# Designing a minibinder against an acyl-CoA thioesterase

Our target was an acyl-CoA thioesterase from Alphaproteobacteria, possibly just one domain of it. The site combined a helical face, a strand edge and an adjoining loop.

The target sequence: MNNVVHYKLFDTAINSWLIEAGLLDPLNGSVIGLVVETGCRYHAEAAFPDRITAGIAVERLGGSSVTYEIGLYRNDAQTAFADGRFVHVYVDKASRRPVALPGPWREKLAEICQ

The 93-residue starting binder: KYVEFELFSIEFRDKDDEFYIYLTEPNFKSEAALQFAYEQAREFLLEFLEEYFFNNNFSEKKKKKAYEAFDKFFKKLEKKIKKVKEKKEKENQ

Predicted complex (target, then binder):
Amino acid sequence: MNNVVHYKLFDTAINSWLIEAGLLDPLNGSVIGLVVETGCRYHAEAAFPDRITAGIAVERLGGSSVTYEIGLYRNDAQTAFADGRFVHVYVDKASRRPVALPGPWREKLAEICQ
Amino acid sequence: KYVEFELFSIEFRDKDDEFYIYLTEPNFKSEAALQFAYEQAREFLLEFLEEYFFNNNFSEKKKKKAYEAFDKFFKKLEKKIKKVKEKKEKENQ
Repeated sequence: MNNVVHYKLFDTAINSWLIEAGLLDPLNGSVIGLVVETGCRYHAEAAFPDRITAGIAVERLGGSSVTYEIGLYRNDAQTAFADGRFVHVYVDKASRRPVALPGPWREKLAEICQ
Repeated sequence: KYVEFELFSIEFRDKDDEFYIYLTEPNFKSEAALQFAYEQAREFLLEFLEEYFFNNNFSEKKKKKAYEAFDKFFKKLEKKIKKVKEKKEKENQ
């Protein structure tokens, strides 16, 4: 599994979780997340896995920014085969200027802060 | 608090001149999350399939069977997304 695929998995995990939580609205929302910083570590080369589980947490919750920690696990493994740290800045889709995270965002993200 | 959730997986079974694709469907309640994950999974799986074909020297006949199984799976997933959308609309009435 190459680095592009790992990046796509991390991106999918974060955005899927945000959409499932009702925070991100990709169709009608005016807010988008810009990735401004990433760091990834690959601990094992993933053979084509049977199942991928993602773990997500918030390392830091800023005014307009969120630092996510993501782990990727294959099957029932207790050790991540890859982990990543992603800084998102949330902006207005039209102006591209940072926006303050709304109350519902702050409340939900605070639930998974470390 | 660290939150874990199933994202998806793919498994290829090449047995007795048959090719099987098994995909763990995203387990999201939100239609939007399910649709997003489905669209991303489709892109990943096509890349994985093509890499797998290359690395295992798949014949054109095997590729055709694999693409047919791939399309069949995603058609089923599209139907599931439609059902979730229809159920959500009824619950919101």

Every structure and binding effect here was predicted by computer, not measured. A script made substitutions in the best binder so far, the incumbent. They came in threes, so the explanations are inferences.

## K1G/F8K/F36Y

K1G/F8K/F36Y was a probable impairment to binding. No reliable pose emerged. Binder F8 had rested against target L9, and binder F36 against target T12, N15, S16 and I19. Added polarity may have suited neither spot.

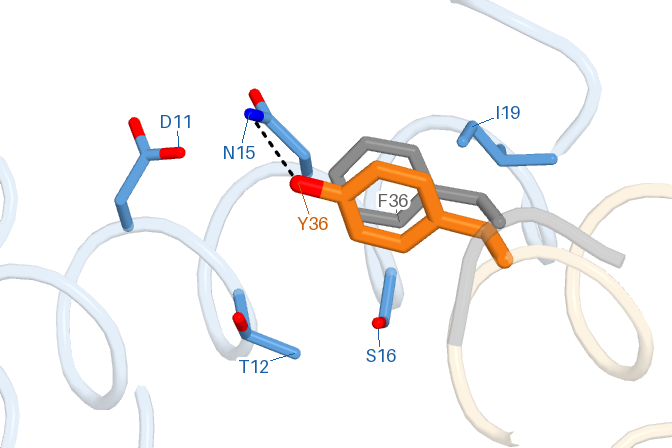
F36Y beside target T12, N15, S16 and I19, with the old side chain gray, the new one orange and the target blue. In every panel, a dashed line is a polar contact in that particular model; the text goes by what most predictions agree on, which may be fewer bonds.

## Y2A/S9L/S30T

Predicted binding by Y2A/S9L/S30T far surpassed the incumbent's, and this variant took over. The pose shifted. Binder position 9 traded a hydrogen bond to the target's D50 backbone for contacts with its V4, A46, A47 and I52, a greasy patch suited to leucine. Binder T30 added a hydrogen bond to target E20. Alanine surrendered tyrosine's contacts, but neighbouring binder V3 gained packing against target W17 and I56.

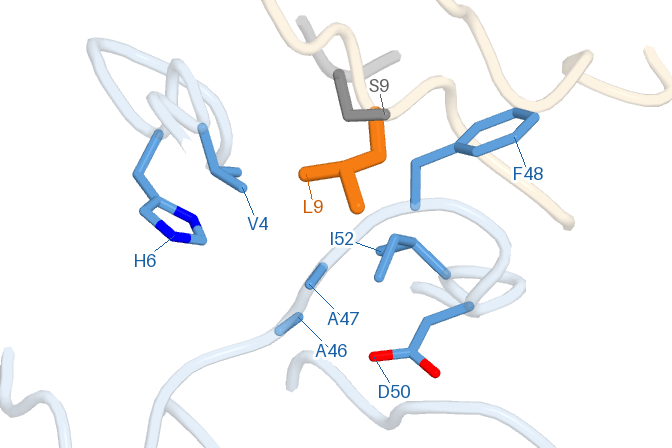
S9L near target V4, A46, A47 and I52, with the old binder overlaid on the new pose.

## K1N/E11P/Y22P

Under K1N/E11P/Y22P, interaction was predicted to be strongly disfavoured. Binder E11 and Y22 had both touched target F48. Neither proline did, and the pose moved. Proline lacks a backbone amide hydrogen and may have distorted both binder strands.

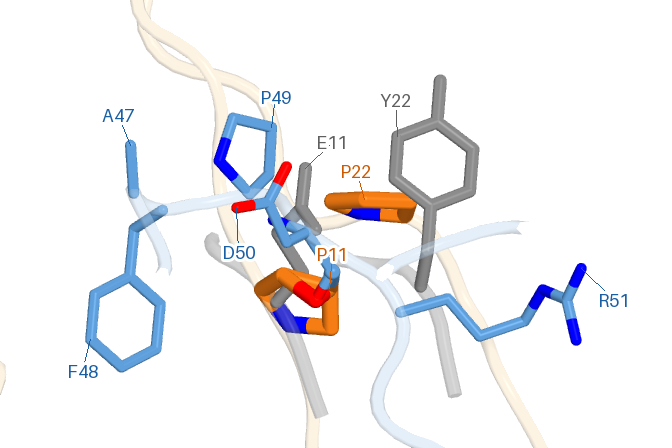
E11P and Y22P near target F48 and P49, with the old binder overlaid on the new pose.

## K1N/V3A/D17G

With K1N/V3A/D17G in place, the modelled target was engaged about as well as by the incumbent, which stayed. Binder A3 touched less than valine but kept its packing on target W17 and its backbone bond to target I56. Binder positions 1 and 17 made little or no contact either way.

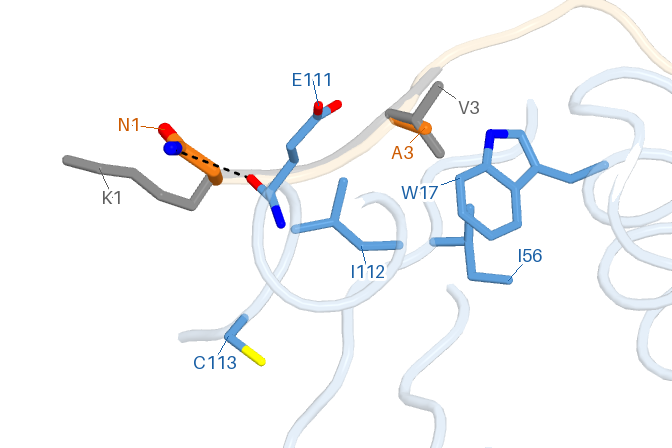
V3A and K1N beside target W17, I56, I112 and C113.

## E4L/Y22P/A32K

Think of E4L/Y22P/A32K as a large predicted downgrade. Binder K32 gained a salt bridge to target D25, while position 4 remained marginal. Proline 22 again abandoned target F48 as the pose shifted, making it a recurring suspect.

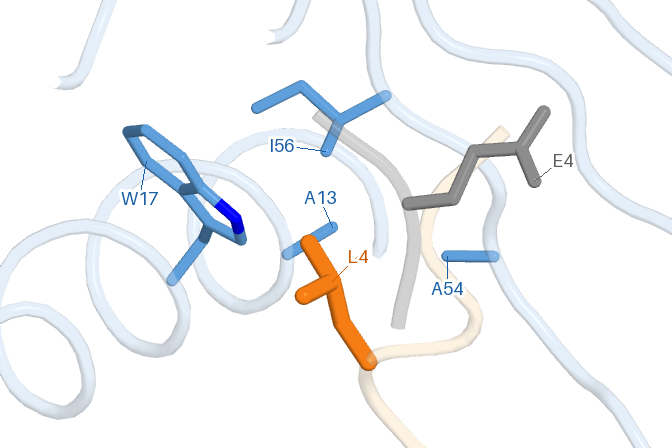
E4L near target A54 and I56, with the old binder overlaid on the new pose.

## V3A/L9M/E43D

V3A/L9M/E43D was a probable severe impairment. Binder M9 missed target V4, and the shorter D43 lost a faint contact with target K8. Since V3A had been tolerated before, suspicion fell on these two; flexible methionine perhaps fitted less snugly than leucine.

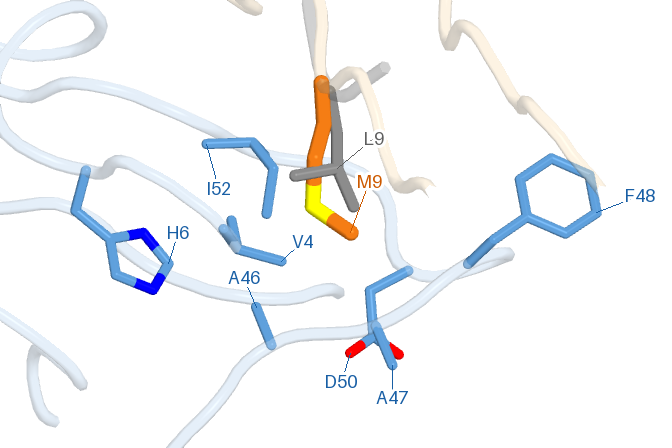
L9M among target V4, A46, A47 and I52.

## F8M/A32Q/Q40E

Computed binding by F8M/A32Q/Q40E trailed the incumbent's badly. Methionine largely lost the ring's packing on target L9 and T12. Binder E40 formed a salt bridge with target K8 but sat near target D11, where repulsion may have offset it.

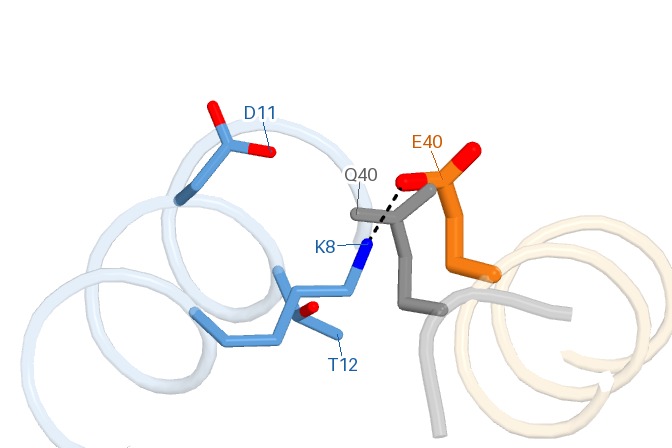
Q40E beside target K8, D11 and T12.

## E6Y/L7F/F44I

E6Y/L7F/F44I was predicted to disfavour the interaction heavily. The pose shifted, and tyrosine forfeited the salt bridge to target R51. Binder F7 touched more residues but lost its backbone bond to target I52, perhaps through crowding. Binder I44 lost target V5, Y7 and T12 while reaching L9.

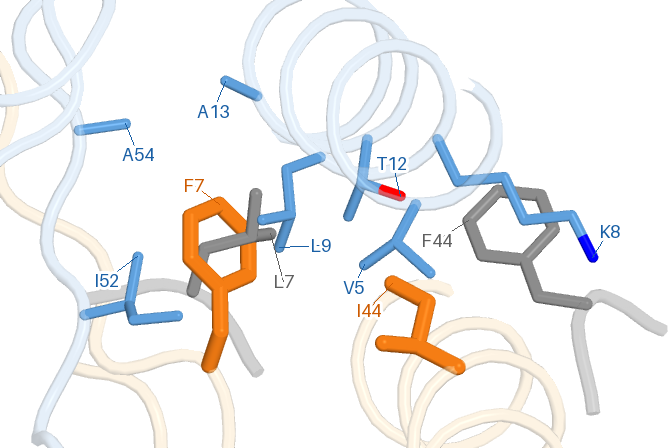
L7F and F44I near target V5, K8, L9, T12 and I52.

## E4D/A33P/F36L

With E4D/A33P/F36L, the target was engaged far worse in the prediction, with no dependable pose. Proline could have disrupted the binder helix where A33 met target E20, and leucine offered the target helix less surface than F36.

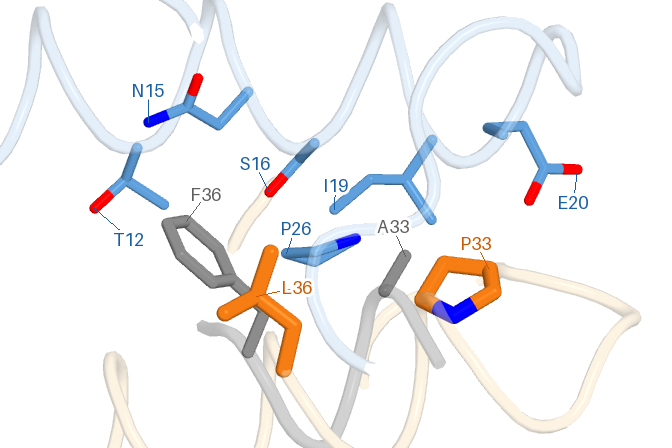
F36L and A33P beside target N15, S16, I19 and E20.

## V3L/I10W/T24M

V3L/I10W/T24M amounted to a steep computed downgrade. In a shifted pose, binder W10 lost isoleucine's packing and backbone bond with target V5. Binder M24 lost threonine's hold on target F48, P49 and D50, and binder L3 packed only on target W17. Larger side chains had bought fewer contacts.

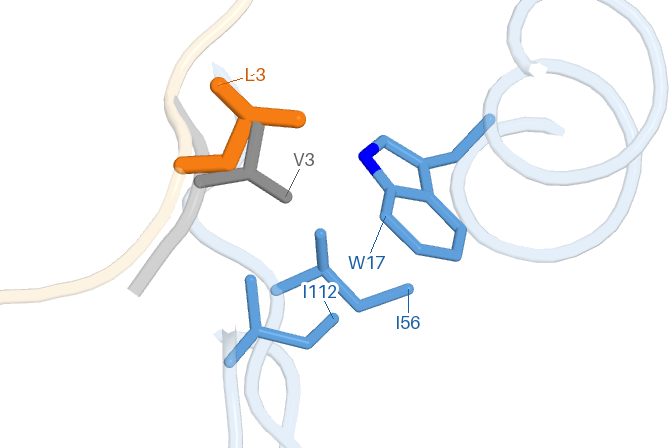
V3L beside target W17, I56 and I112.

## K1V/T24S/A33N

K1V/T24S/A33N probably impaired binding greatly, and the model found no convincing pose. Serine removed a methyl group beside target F48 and P49, while asparagine may have crowded target E20.

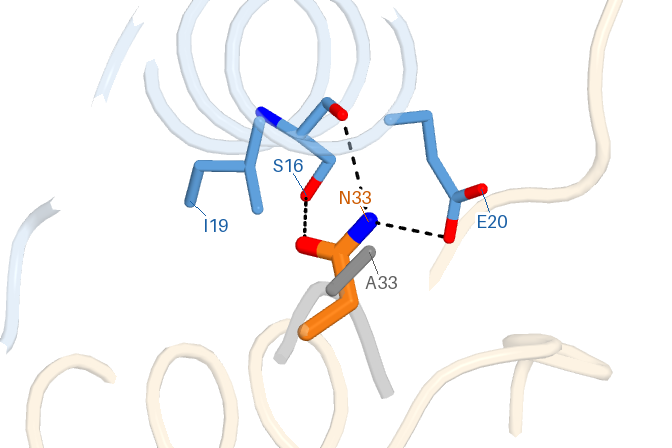
A33N beside target S16, I19 and E20.

## V3A/F5V/E11P

Modelled binding by V3A/F5V/E11P fell far short of the incumbent's. Binder V5 kept target W17 and the backbone bond to A54, but shed phenylalanine's other packing. Proline 11 lost the hydrogen bond to the target's F48 backbone, and had now featured in two setbacks.

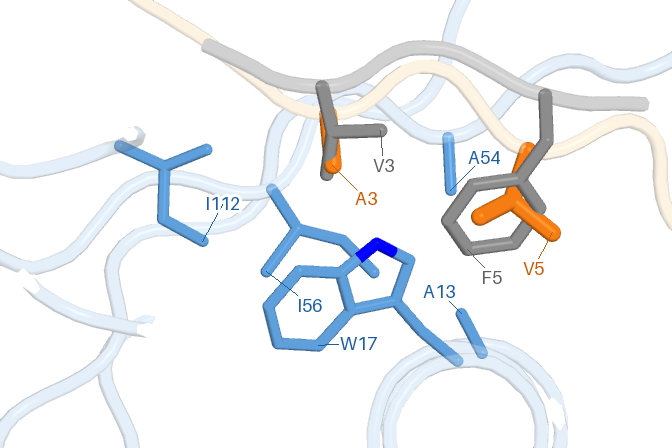
F5V and V3A beside target A13, W17, A54 and I56.

## F5M/A33I/F36R

Under F5M/A33I/F36R, the predicted interaction was sharply disfavoured. Without a credible pose, we could only suspect that isoleucine overfilled alanine's space, or that arginine put a charge against hydrophobic target I19.

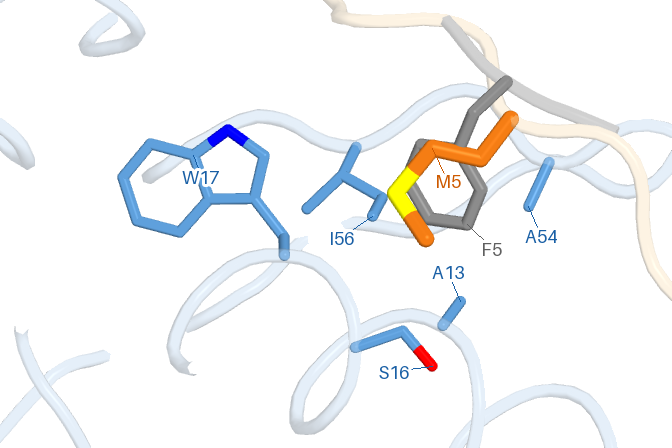
F5M among target A13, W17, A54 and I56.

## K1V/E6W/L7W

With K1V/E6W/L7W, computed engagement was much worse, and the pose was uncertain. Tryptophan 6 could not form a salt bridge with target R51, and tryptophan 7 may have been too bulky beside target L9 and A13.

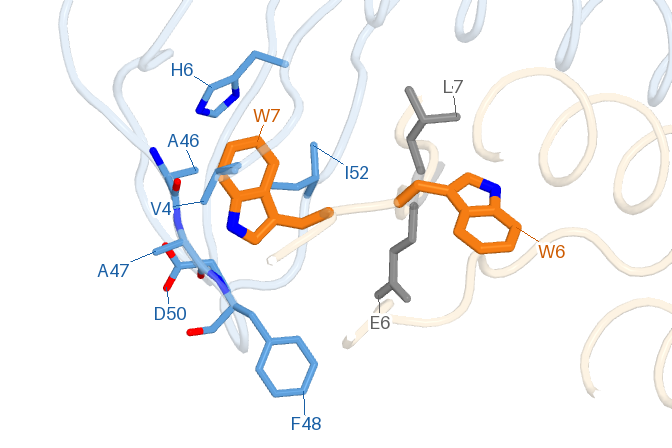
L7W and E6W, with the variant overlaid on the earlier pose and target A47, F48, D50 and I52 drawn.

## L7I/T24Y/F36T

Think of L7I/T24Y/F36T as another major predicted downgrade. No trustworthy pose remained. Threonine removed the ring covering the target helix, and tyrosine may have clashed with the target loop at F48 and P49.

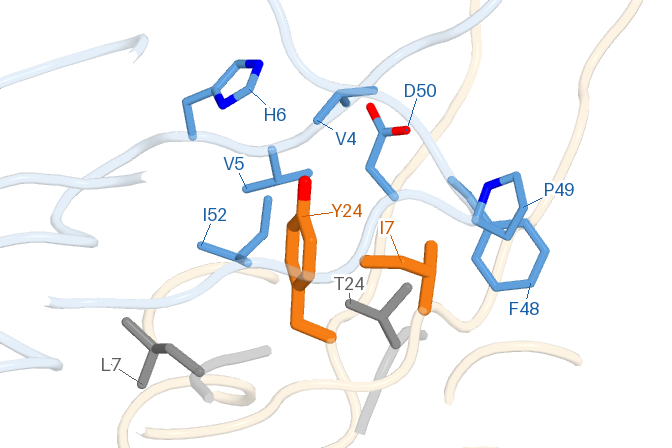
L7I and T24Y, with the variant overlaid on the earlier pose and target F48, P49 and I52 drawn.

## L9M/E25R/A33K

L9M/E25R/A33K was a probable heavy impairment, again without a settled pose. Arginine put a positive charge near target R51, and lysine, although opposite in charge to target E20, may have lacked room.

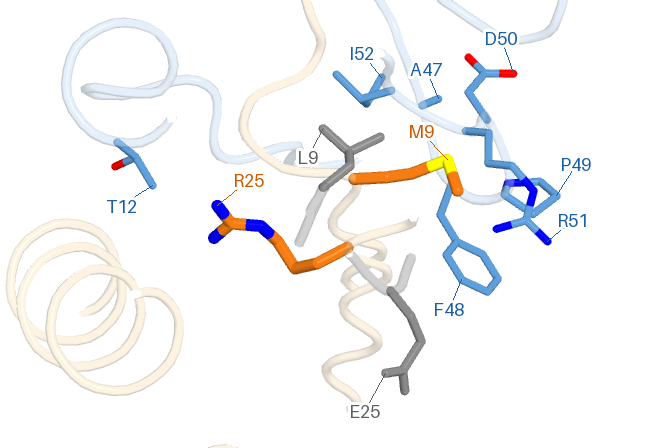
L9M and E25R, with the variant overlaid on the earlier pose and target A47, R51 and I52 drawn.

## V3L/F5L/L9M

Predicted binding by V3L/F5L/L9M lagged far behind the incumbent's. Both new leucines lost packing on target I56, while methionine exchanged target V4 for F48 and D50. Staying hydrophobic was not enough, although the contacts did not explain so large a drop.

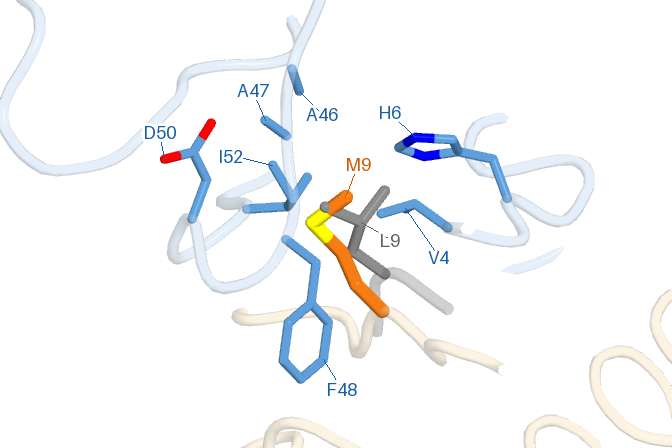
L9M among target V4, A47, F48, D50 and I52.

## K1R/F8Y/F48L

K1R/F8Y/F48L was predicted to disfavour binding markedly. Binder Y8 lost target T12 but gained a backbone bond to target I52. Binder L48 kept target V5 and exchanged target N3 for F48, while binder R1 only grazed the surface. No clear culprit appeared.

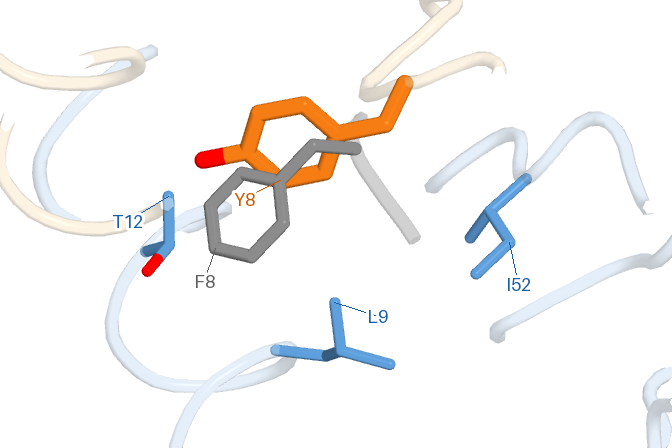
F8Y beside target L9, T12 and I52.

## K1N/F5V/F44L

With K1N/F5V/F44L, the target was predicted to be engaged better, and this variant became the incumbent. Binder N1 packed on target I112 and hydrogen-bonded to the C113 backbone. Binder V5 retained target A13, W17 and the A54 backbone bond, while binder L44 met target V4, V5 and K8.

The smaller side chains may have let the binder settle, since its L7 gained packing on target T12 and I52. But K1N and F5V had both appeared in unsuccessful variants, so credit belonged to the combination.

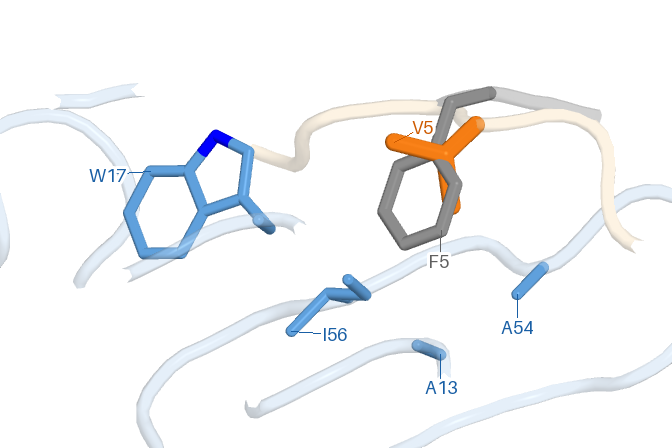
F5V beside target A13, W17, A54 and I56.

## What this target wants

The overall best design carried Y2A/S9L/S30T and K1N/F5V/F44L. It had a confidently modelled interface and far better predicted binding than the start.

Its sequence: NAVEVELFLIEFRDKDDEFYIYLTEPNFKTEAALQFAYEQARELLLEFLEEYFFNNNFSEKKKKKAYEAFDKFFKKLEKKIKKVKEKKEKENQ

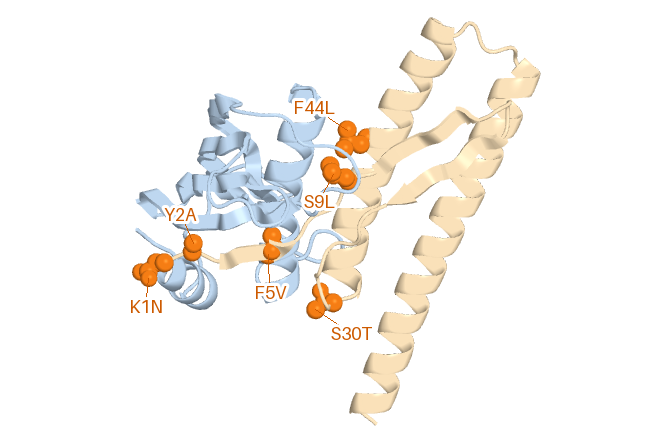
The final complex, with the target pale blue, the binder pale orange and the changed side chains as orange spheres.

The predictions favoured backbone pairing of binder positions 3, 5 and 7 with target I56, A54 and I52, supported by moderately sized hydrophobic side chains: valine, valine and leucine. At the target's loop, they favoured binder L9, with E11, Y22 and T24 around target F48.

Along the target's helix, they favoured binder F8 and F36 for packing, T30 for hydrogen bonds to target E20, and a small A33. Binder Q40, E43 and L44 gathered around target K8.

They argued against proline at binder positions 11, 22 or 33, aromatics at 6 or 7, methionine at 9, anything larger at 33, and replacing F8, T24 or F36. None was tested alone, so these are cautions drawn from combinations.